Nanobody replacements at the helical face of a bacterial PIN domain

The target was a bacterial PIN domain-containing protein, from a family best known for its ribonucleases, and the sequence used may be just one domain of it. The binder was a nanobody of 120 residues.

Target sequence: MKILVDTNVILDVLCNRPEFVEASSKVWKYCEVDQIEGYISALSVPNIVYILRKELTPQKTEQLIQQITMIFKVVDLKSTDLKAAAEMFSSDYEDALQMCQASRIKADYIVTRNIRDFKDSKVPALKPSELLERI

Starting nanobody: DVQLVESGGGLVQPGGSLRLSCAASGDNIIPLNMGWYRQAPGKQRELVATISILLSINYADSVKGRFTISRDNAKNTVYLQMNSLRPEDTAVYYCNAYILIEGIGTQNYWGQGTLVTVSS

Computed backbone of the complex, before any changes:
């Protein structure tokens, strides 16, 4: 099973968001142990770094990013993704980019808590809890 | 190996204050979430407060406004400042951490517990 993990699922684990953290942590764990092939967009990395640098030292930030990129494979951003995402006319261009990247890597699912934001995706979007039902 | 080392429990009168500390030790660890749970005699262990690596905080309703959780990410240490203590706060307080460990992944760890007694 190959999934693209939305940036917000990663952040829900790091922020310990009560409503989402239990399911998101299980998805994270499945990716850690290679039971699920987990991907994140290359755009997710600088967004996570920016958030981490507000609260952590540069050394801790680099350490955490190193671990995240070992757990999750990073999907390169290609010019074709940028053009395809623009043609979707999405209200959120970054979500459209993730949809295009998920399609390009032939992911089985996009995993996100905001499935409405991914309604136009060719790749089905699931909440973390819904993904866990399909394992 | 990872250890959680707690301190700060004790005996205090109603209305008093205590400060708990818990340090996570180990090589190449990143505590993603740290917090405090408590267990009174004959009761289930219950959440008191948690704080994430990004400083997002959750409190149990019974302690909001009286307890303050904080953490020092450089020291991998979590603190619980307990003010306006009541007899119903009497319990063993346990440190908990969800820790990402290089080469292993994420795991939950528990401290040994520290007794807090609030009595007249």

The site was mostly helical, with a hydrophobic patch formed by the target's L14, C15, I51, L52, L56 and L64, and polar residues around it including N16, K29, E32, E55, K60, Q63 and Q67. Numbering runs sequentially along each chain, without an antibody scheme. All structures and binding outcomes here were computed, and none was measured.

At the start, the nanobody's CDR2 lay over the hydrophobic patch, CDR1 reached the target's N16, Q63 and L64, and CDR3 met W28, K29, E32 and Q67. Each candidate was built from the best design so far, the baseline, and compared with it.

The first candidate was L54D/T106S. In CDR2, L54 had nestled among the target's L14, C15, I51, L52 and E55, while T106 in CDR3 lay against W28 and hydrogen-bonded to K29 and E32. The pair ranked worse. The aspartate kept only C15, the serine kept only a backbone hydrogen bond to E32, and neighbouring contacts rearranged. A carboxylate beside hydrophobic residues and the acidic E55 was a plausible cause, though either replacement could have contributed.

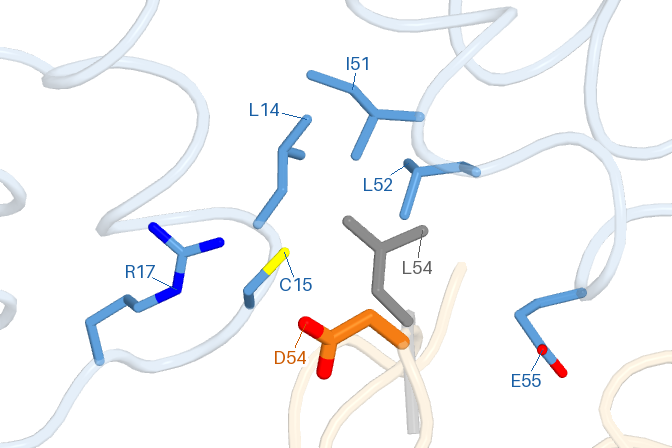
L54D with the target's L14, C15, I51, L52 and E55, showing the old side chain in gray, the new one in orange and target residues in blue. These views use one predicted model apiece and draw its polar contacts as dashes; a bond that most other predictions lack is treated as absent in the text.

S52T/Y98V altered a CDR2 serine that hydrogen-bonded to the backbone of the target's L14 and touched C15, along with a tyrosine that grazed S25. It was expected to be a much weaker binder. The complex could not be modelled with confidence, so there were no new contacts to read. Threonine's extra methyl may have crowded a close approach to the backbone, but losing the tyrosine could also have disturbed CDR3.

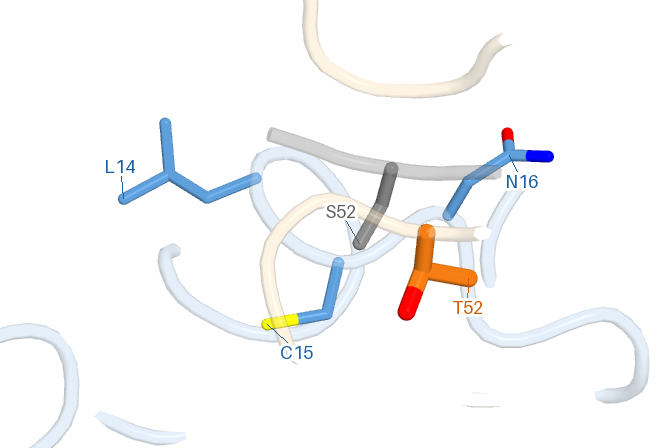
S52T beside the target's L14, C15 and N16.

S56V replaced a CDR2 serine resting against the target's C15. This candidate ranked better and became the baseline. Valine touched the same cysteine, so the gain probably came from giving that fairly nonpolar side chain a better-matched neighbour.

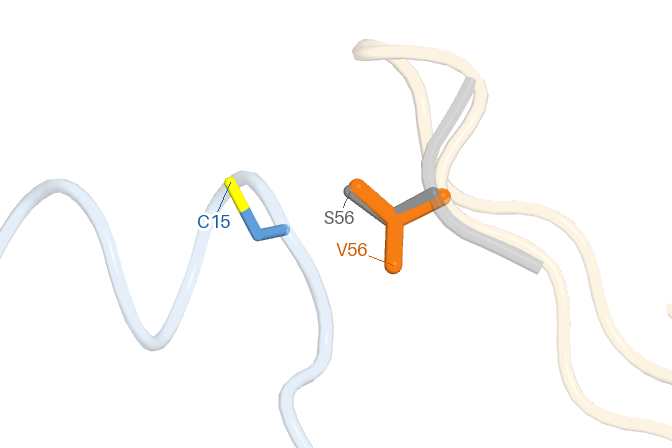
S56V next to the target's C15.

Next came N33L/I53L/I104R. The binder's N33 had hydrogen-bonded to the target's N16, I53 had contacted L14 and L56, and I104 had no steady partner. The ranking was far worse. L33 could not make the hydrogen bond, L53 lost L14, and R104 only brushed K29 and E32. The binder's S52 and L54 also let go of L14, and T106 lost a hydrogen bond to E32. A loosened grip around L14 and N16 seemed the likely trouble.

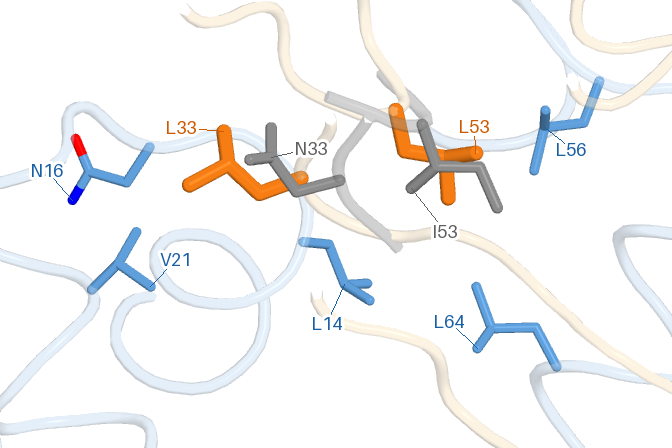
I53L and N33L with the target's L14, N16, L56 and L64.

In T50N/L55K, both in CDR2, the threonine was by now only skimming the target's N16, and the leucine lay against E55. The candidate was expected to be a stronger binder and was carried forward. N50 remained peripheral, whereas K55 kept the contact with E55 and added a salt bridge. Lysine can lay its aliphatic stem along a glutamate while pairing with its charge, which made it the likelier source of the gain.

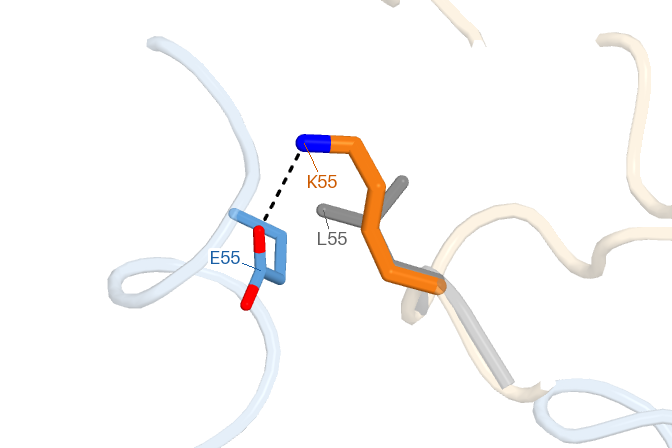
L55K beside the target's E55.

G105T/T106W changed adjacent CDR3 residues: a glycine just within reach of the target's E32, and the threonine hydrogen-bonded to K29 and E32. It ranked far worse. Yet T105 formed hydrogen bonds to K29 and E32, and W106 spread over V13, S25 and W28. The new contacts did not explain the drop, although they may have been a poor exchange for the original threonine's hydrogen bonds.

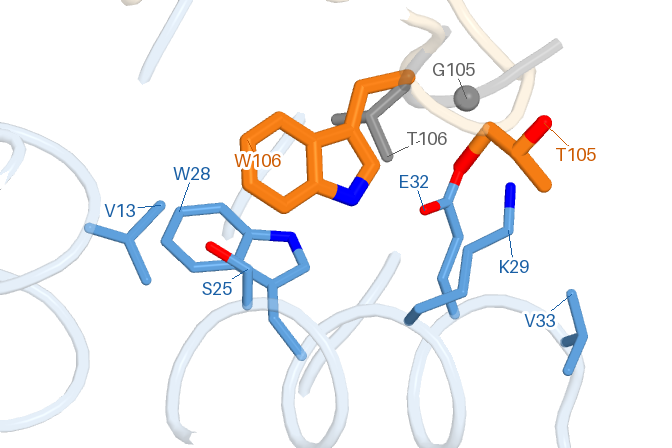
T106W and G105T among the target's V13, S25, W28, K29 and E32.

The replacements N58T/L100E/G105H involved light contacts from the binder's N58 to the target's P18 and from G105 to E32, plus a firmer one from L100 to Q67. Much weaker binding was predicted, and no reliable arrangement of the complex emerged. A charge at position 100, near the target's L64 and I71, could have been costly, as could a bulky ring at 105.

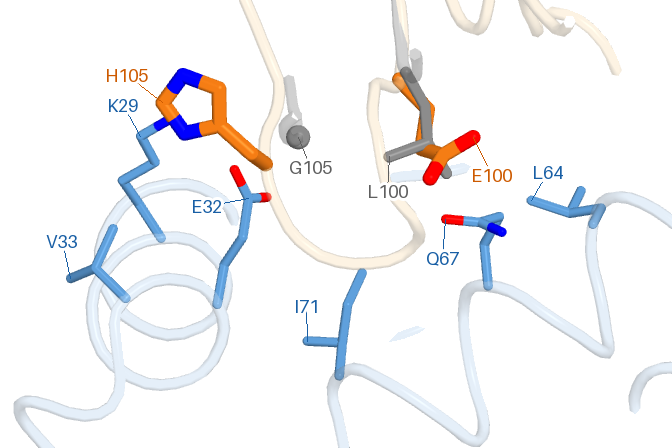
L100E and G105H, laid onto the earlier design's pose, with the target's K29, E32, L64, Q67 and I71.

L32H/S52Y took a CDR1 leucine at the fringe of the target's L14 and L64, and the serine that now hydrogen-bonded to the backbone of both L14 and C15. This too ranked far worse, with the binder's placement left uncertain. A tyrosine would hardly fit where a serine reached the main chain, though the polar histidine may also have been unwelcome beside the leucines.

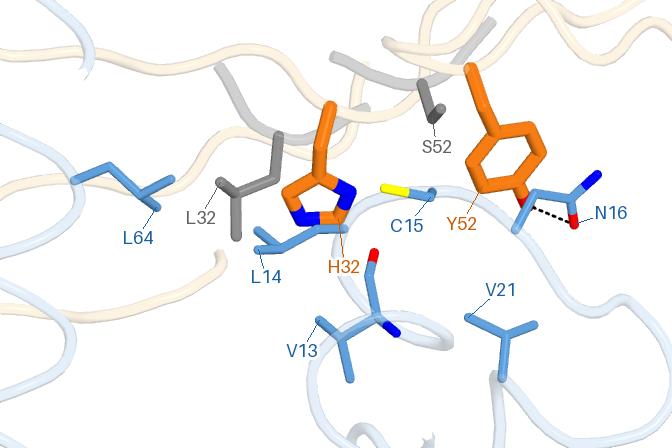
S52Y and L32H near the target's L14, C15, N16 and L64.

K55I, made alone, replaced the lysine paired with the target's E55. The result was expected to be a much weaker binder. Isoleucine still touched E55 but could form no salt bridge, which supported the value of a positive charge here. Its branching near the backbone may have added to the penalty.

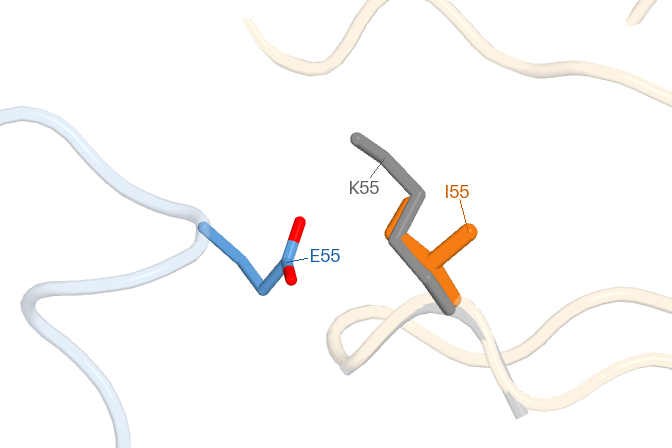
K55I beside the target's E55.

L54Q changed only the leucine seated among the target's L14, C15, I51, L52 and E55. It ranked far worse. Glutamine kept C15 and L52 and hydrogen-bonded to the backbone of I51, but lost L14. Elsewhere the binder's V56 left C15 and its framework N73 left L56, while I29 and N73 found hydrogen bonds to K60 and E55. Polar contacts apparently could not make up for a leucine filling this hydrophobic spot.

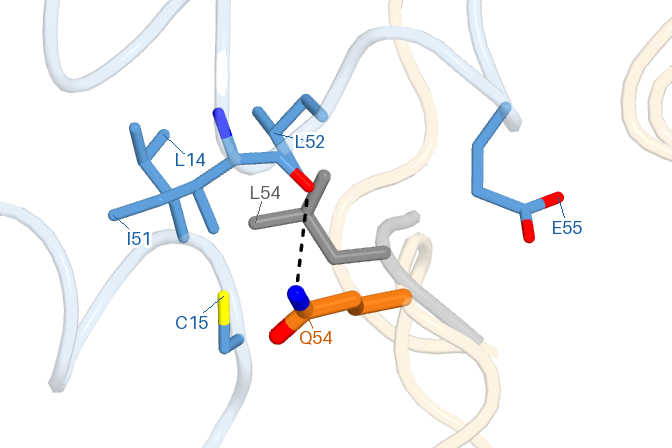
L54Q among the target's L14, C15, I51, L52 and E55.

With N50Q/E102M, the old asparagine had grazed the target's N16 and the CDR3 glutamate had rested on Q67. The ranking was essentially unchanged, and the baseline stayed. Q50 was still marginal, and M102 reached Q63 as well as Q67. Both positions seemed tolerant, with no evident reward for the added contact.

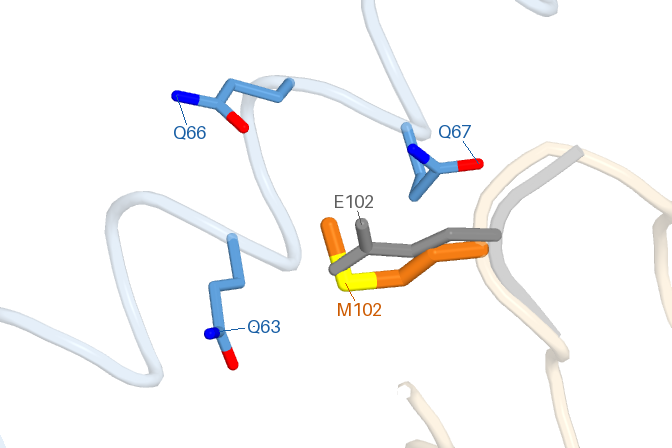
E102M with the target's Q63, Q66 and Q67.

K55Y/V56I/T106S touched the binder's salt bridge to E55, its contact with C15, and its hydrogen bonds to K29 and E32. A far worse ranking followed. Y55 lay against E55 without pairing charges, I56 kept C15, and S106 hydrogen-bonded to W28 and, through its backbone, to E32, but lost K29. The binder's N73 also left L56. Given the K55I result, the missing salt bridge could have accounted for much of this.

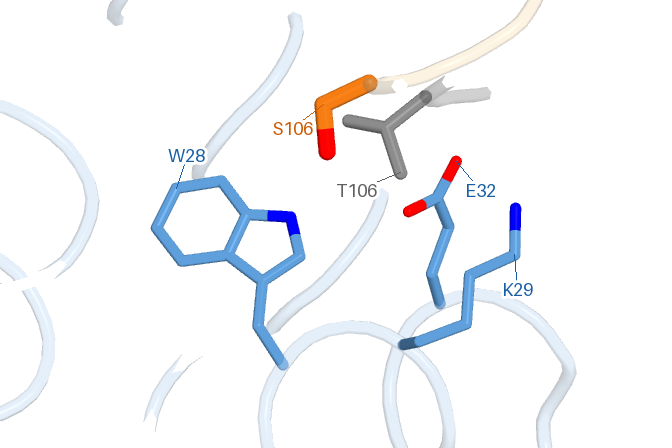
T106S with the target's W28, K29 and E32.

N58R lengthened a CDR2 residue that had only just reached the target's P18. Predicted binding was about the same, and the replacement was not kept. Arginine made fuller contact with the proline, but that was probably worth little at the rim of the site.

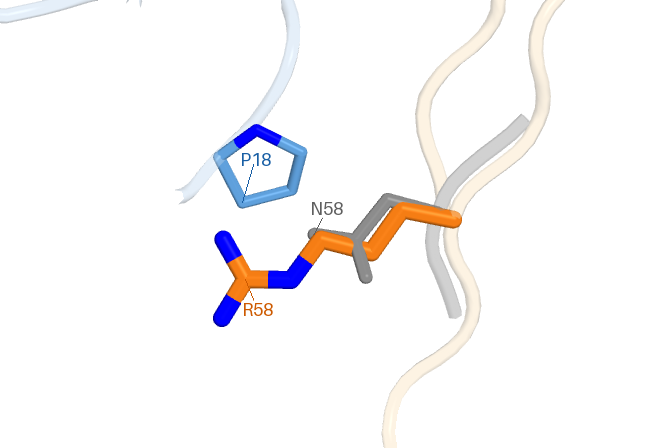
N58R next to the target's P18.

G105A added a methyl to the CDR3 glycine near the target's E32. The candidate ranked level with the baseline, which was retained. Alanine made only glancing contact with K29, E32 and V33, suggesting that there was room for a small side chain but little for it to gain.

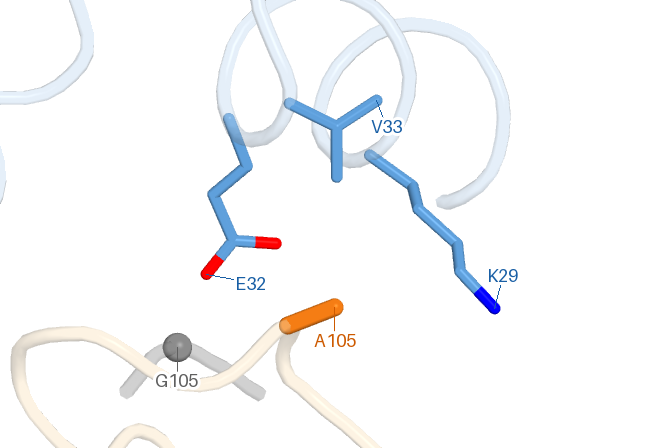
G105A near the target's K29, E32 and V33.

In E102S/T106Y, the glutamate had been lying on the target's Q67 and the threonine bonding to K29 and E32. This was expected to be a much weaker binder. S102 hydrogen-bonded to Q67, and Y106 reached V13 but kept only the backbone bond to E32. The binder's L32 gained contact with L64, while S52 lost its bond to C15. Since position 102 had already tolerated a change, suspicion fell mainly on the tyrosine.

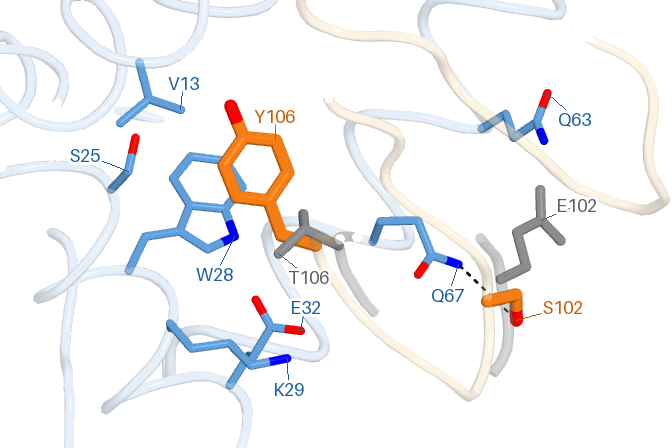
T106Y and E102S with the target's V13, W28, K29, E32 and Q67.

N33Y/S52Y/T106H put rings in place of the binder residues that hydrogen-bonded to the target's N16, to the L14 and C15 backbone, and to K29 and E32. It ranked far worse, and the modelling gave no trustworthy complex. Crowding and lost hydrogen bonds were plausible at each position, so the blame could not be divided.

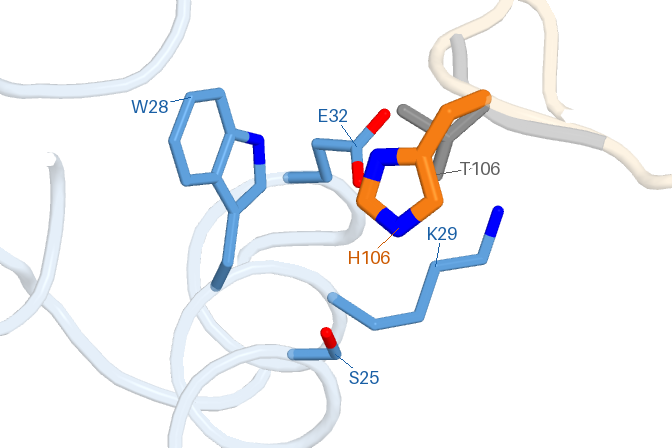
T106H with the target's S25, W28, K29 and E32.

N50T/E102G/I104V restored the original threonine at a position grazing the target's N16, removed the glutamate lying on Q67, and shortened an isoleucine that brushed E32. The candidate ranked better and became the baseline. T50, G102 and V104 each made only faint contact with those same partners, so the contacts offered no explanation. Glycine may have let CDR3 settle more comfortably, but none of these replacements was tested alone.

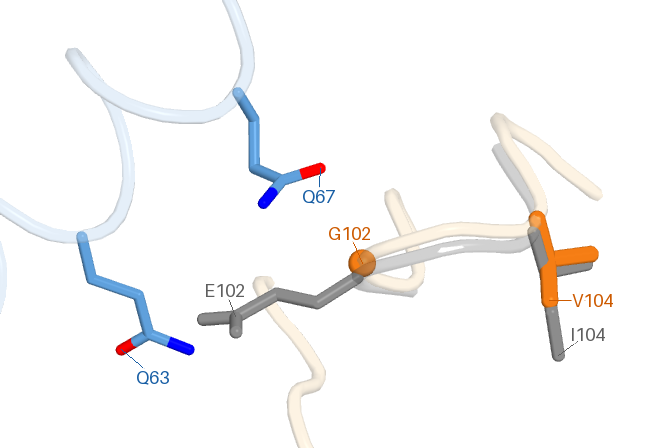
E102G and I104V, with the target's Q63 and Q67.

That design was the best overall. It differed from the start by L55K/S56V/E102G/I104V, had a confidently modelled interface, and was expected to be a much stronger binder.

Final nanobody: DVQLVESGGGLVQPGGSLRLSCAASGDNIIPLNMGWYRQAPGKQRELVATISILKVINYADSVKGRFTISRDNAKNTVYLQMNSLRPEDTAVYYCNAYILIGGVGTQNYWGQGTLVTVSS

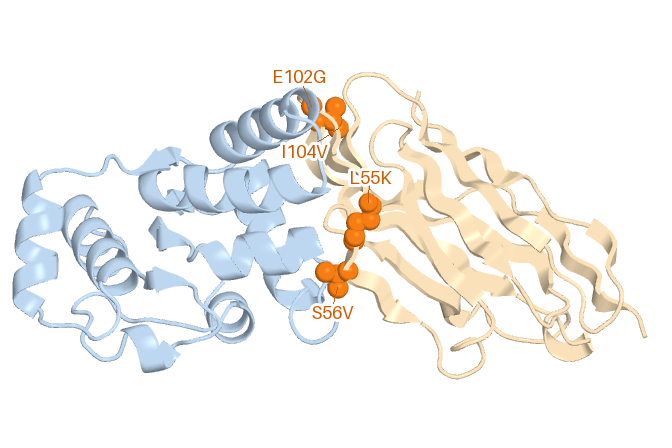
The whole final complex, with the target in pale blue, the binder in pale orange and the side chains that differ from the start as orange spheres.

For this target, the predictions favored a hydrophobic CDR2 centre edged with specific polar contacts. The clearest preferences were leucine at binder position 54 for the target's L14, C15, I51 and L52, valine at 56 against C15, and lysine at 55 to pair with E55. They also favored keeping a small S52 bonded to the L14 and C15 backbone, N33 facing N16, I53 on L14 and L56, L100 by Q67, and T106 bonded to K29 and E32, although these were only ever changed alongside other residues. Positions 50, 58, 102 and 104 had more latitude, and 105 accepted alanine.

The things to avoid, on these predictions, were a polar or charged residue at 54, loss of the positive charge at 55, and probably anything bulkier at 52 or 106. Extra contacts at the rim brought no evident benefit and did not compensate for disturbing those positions.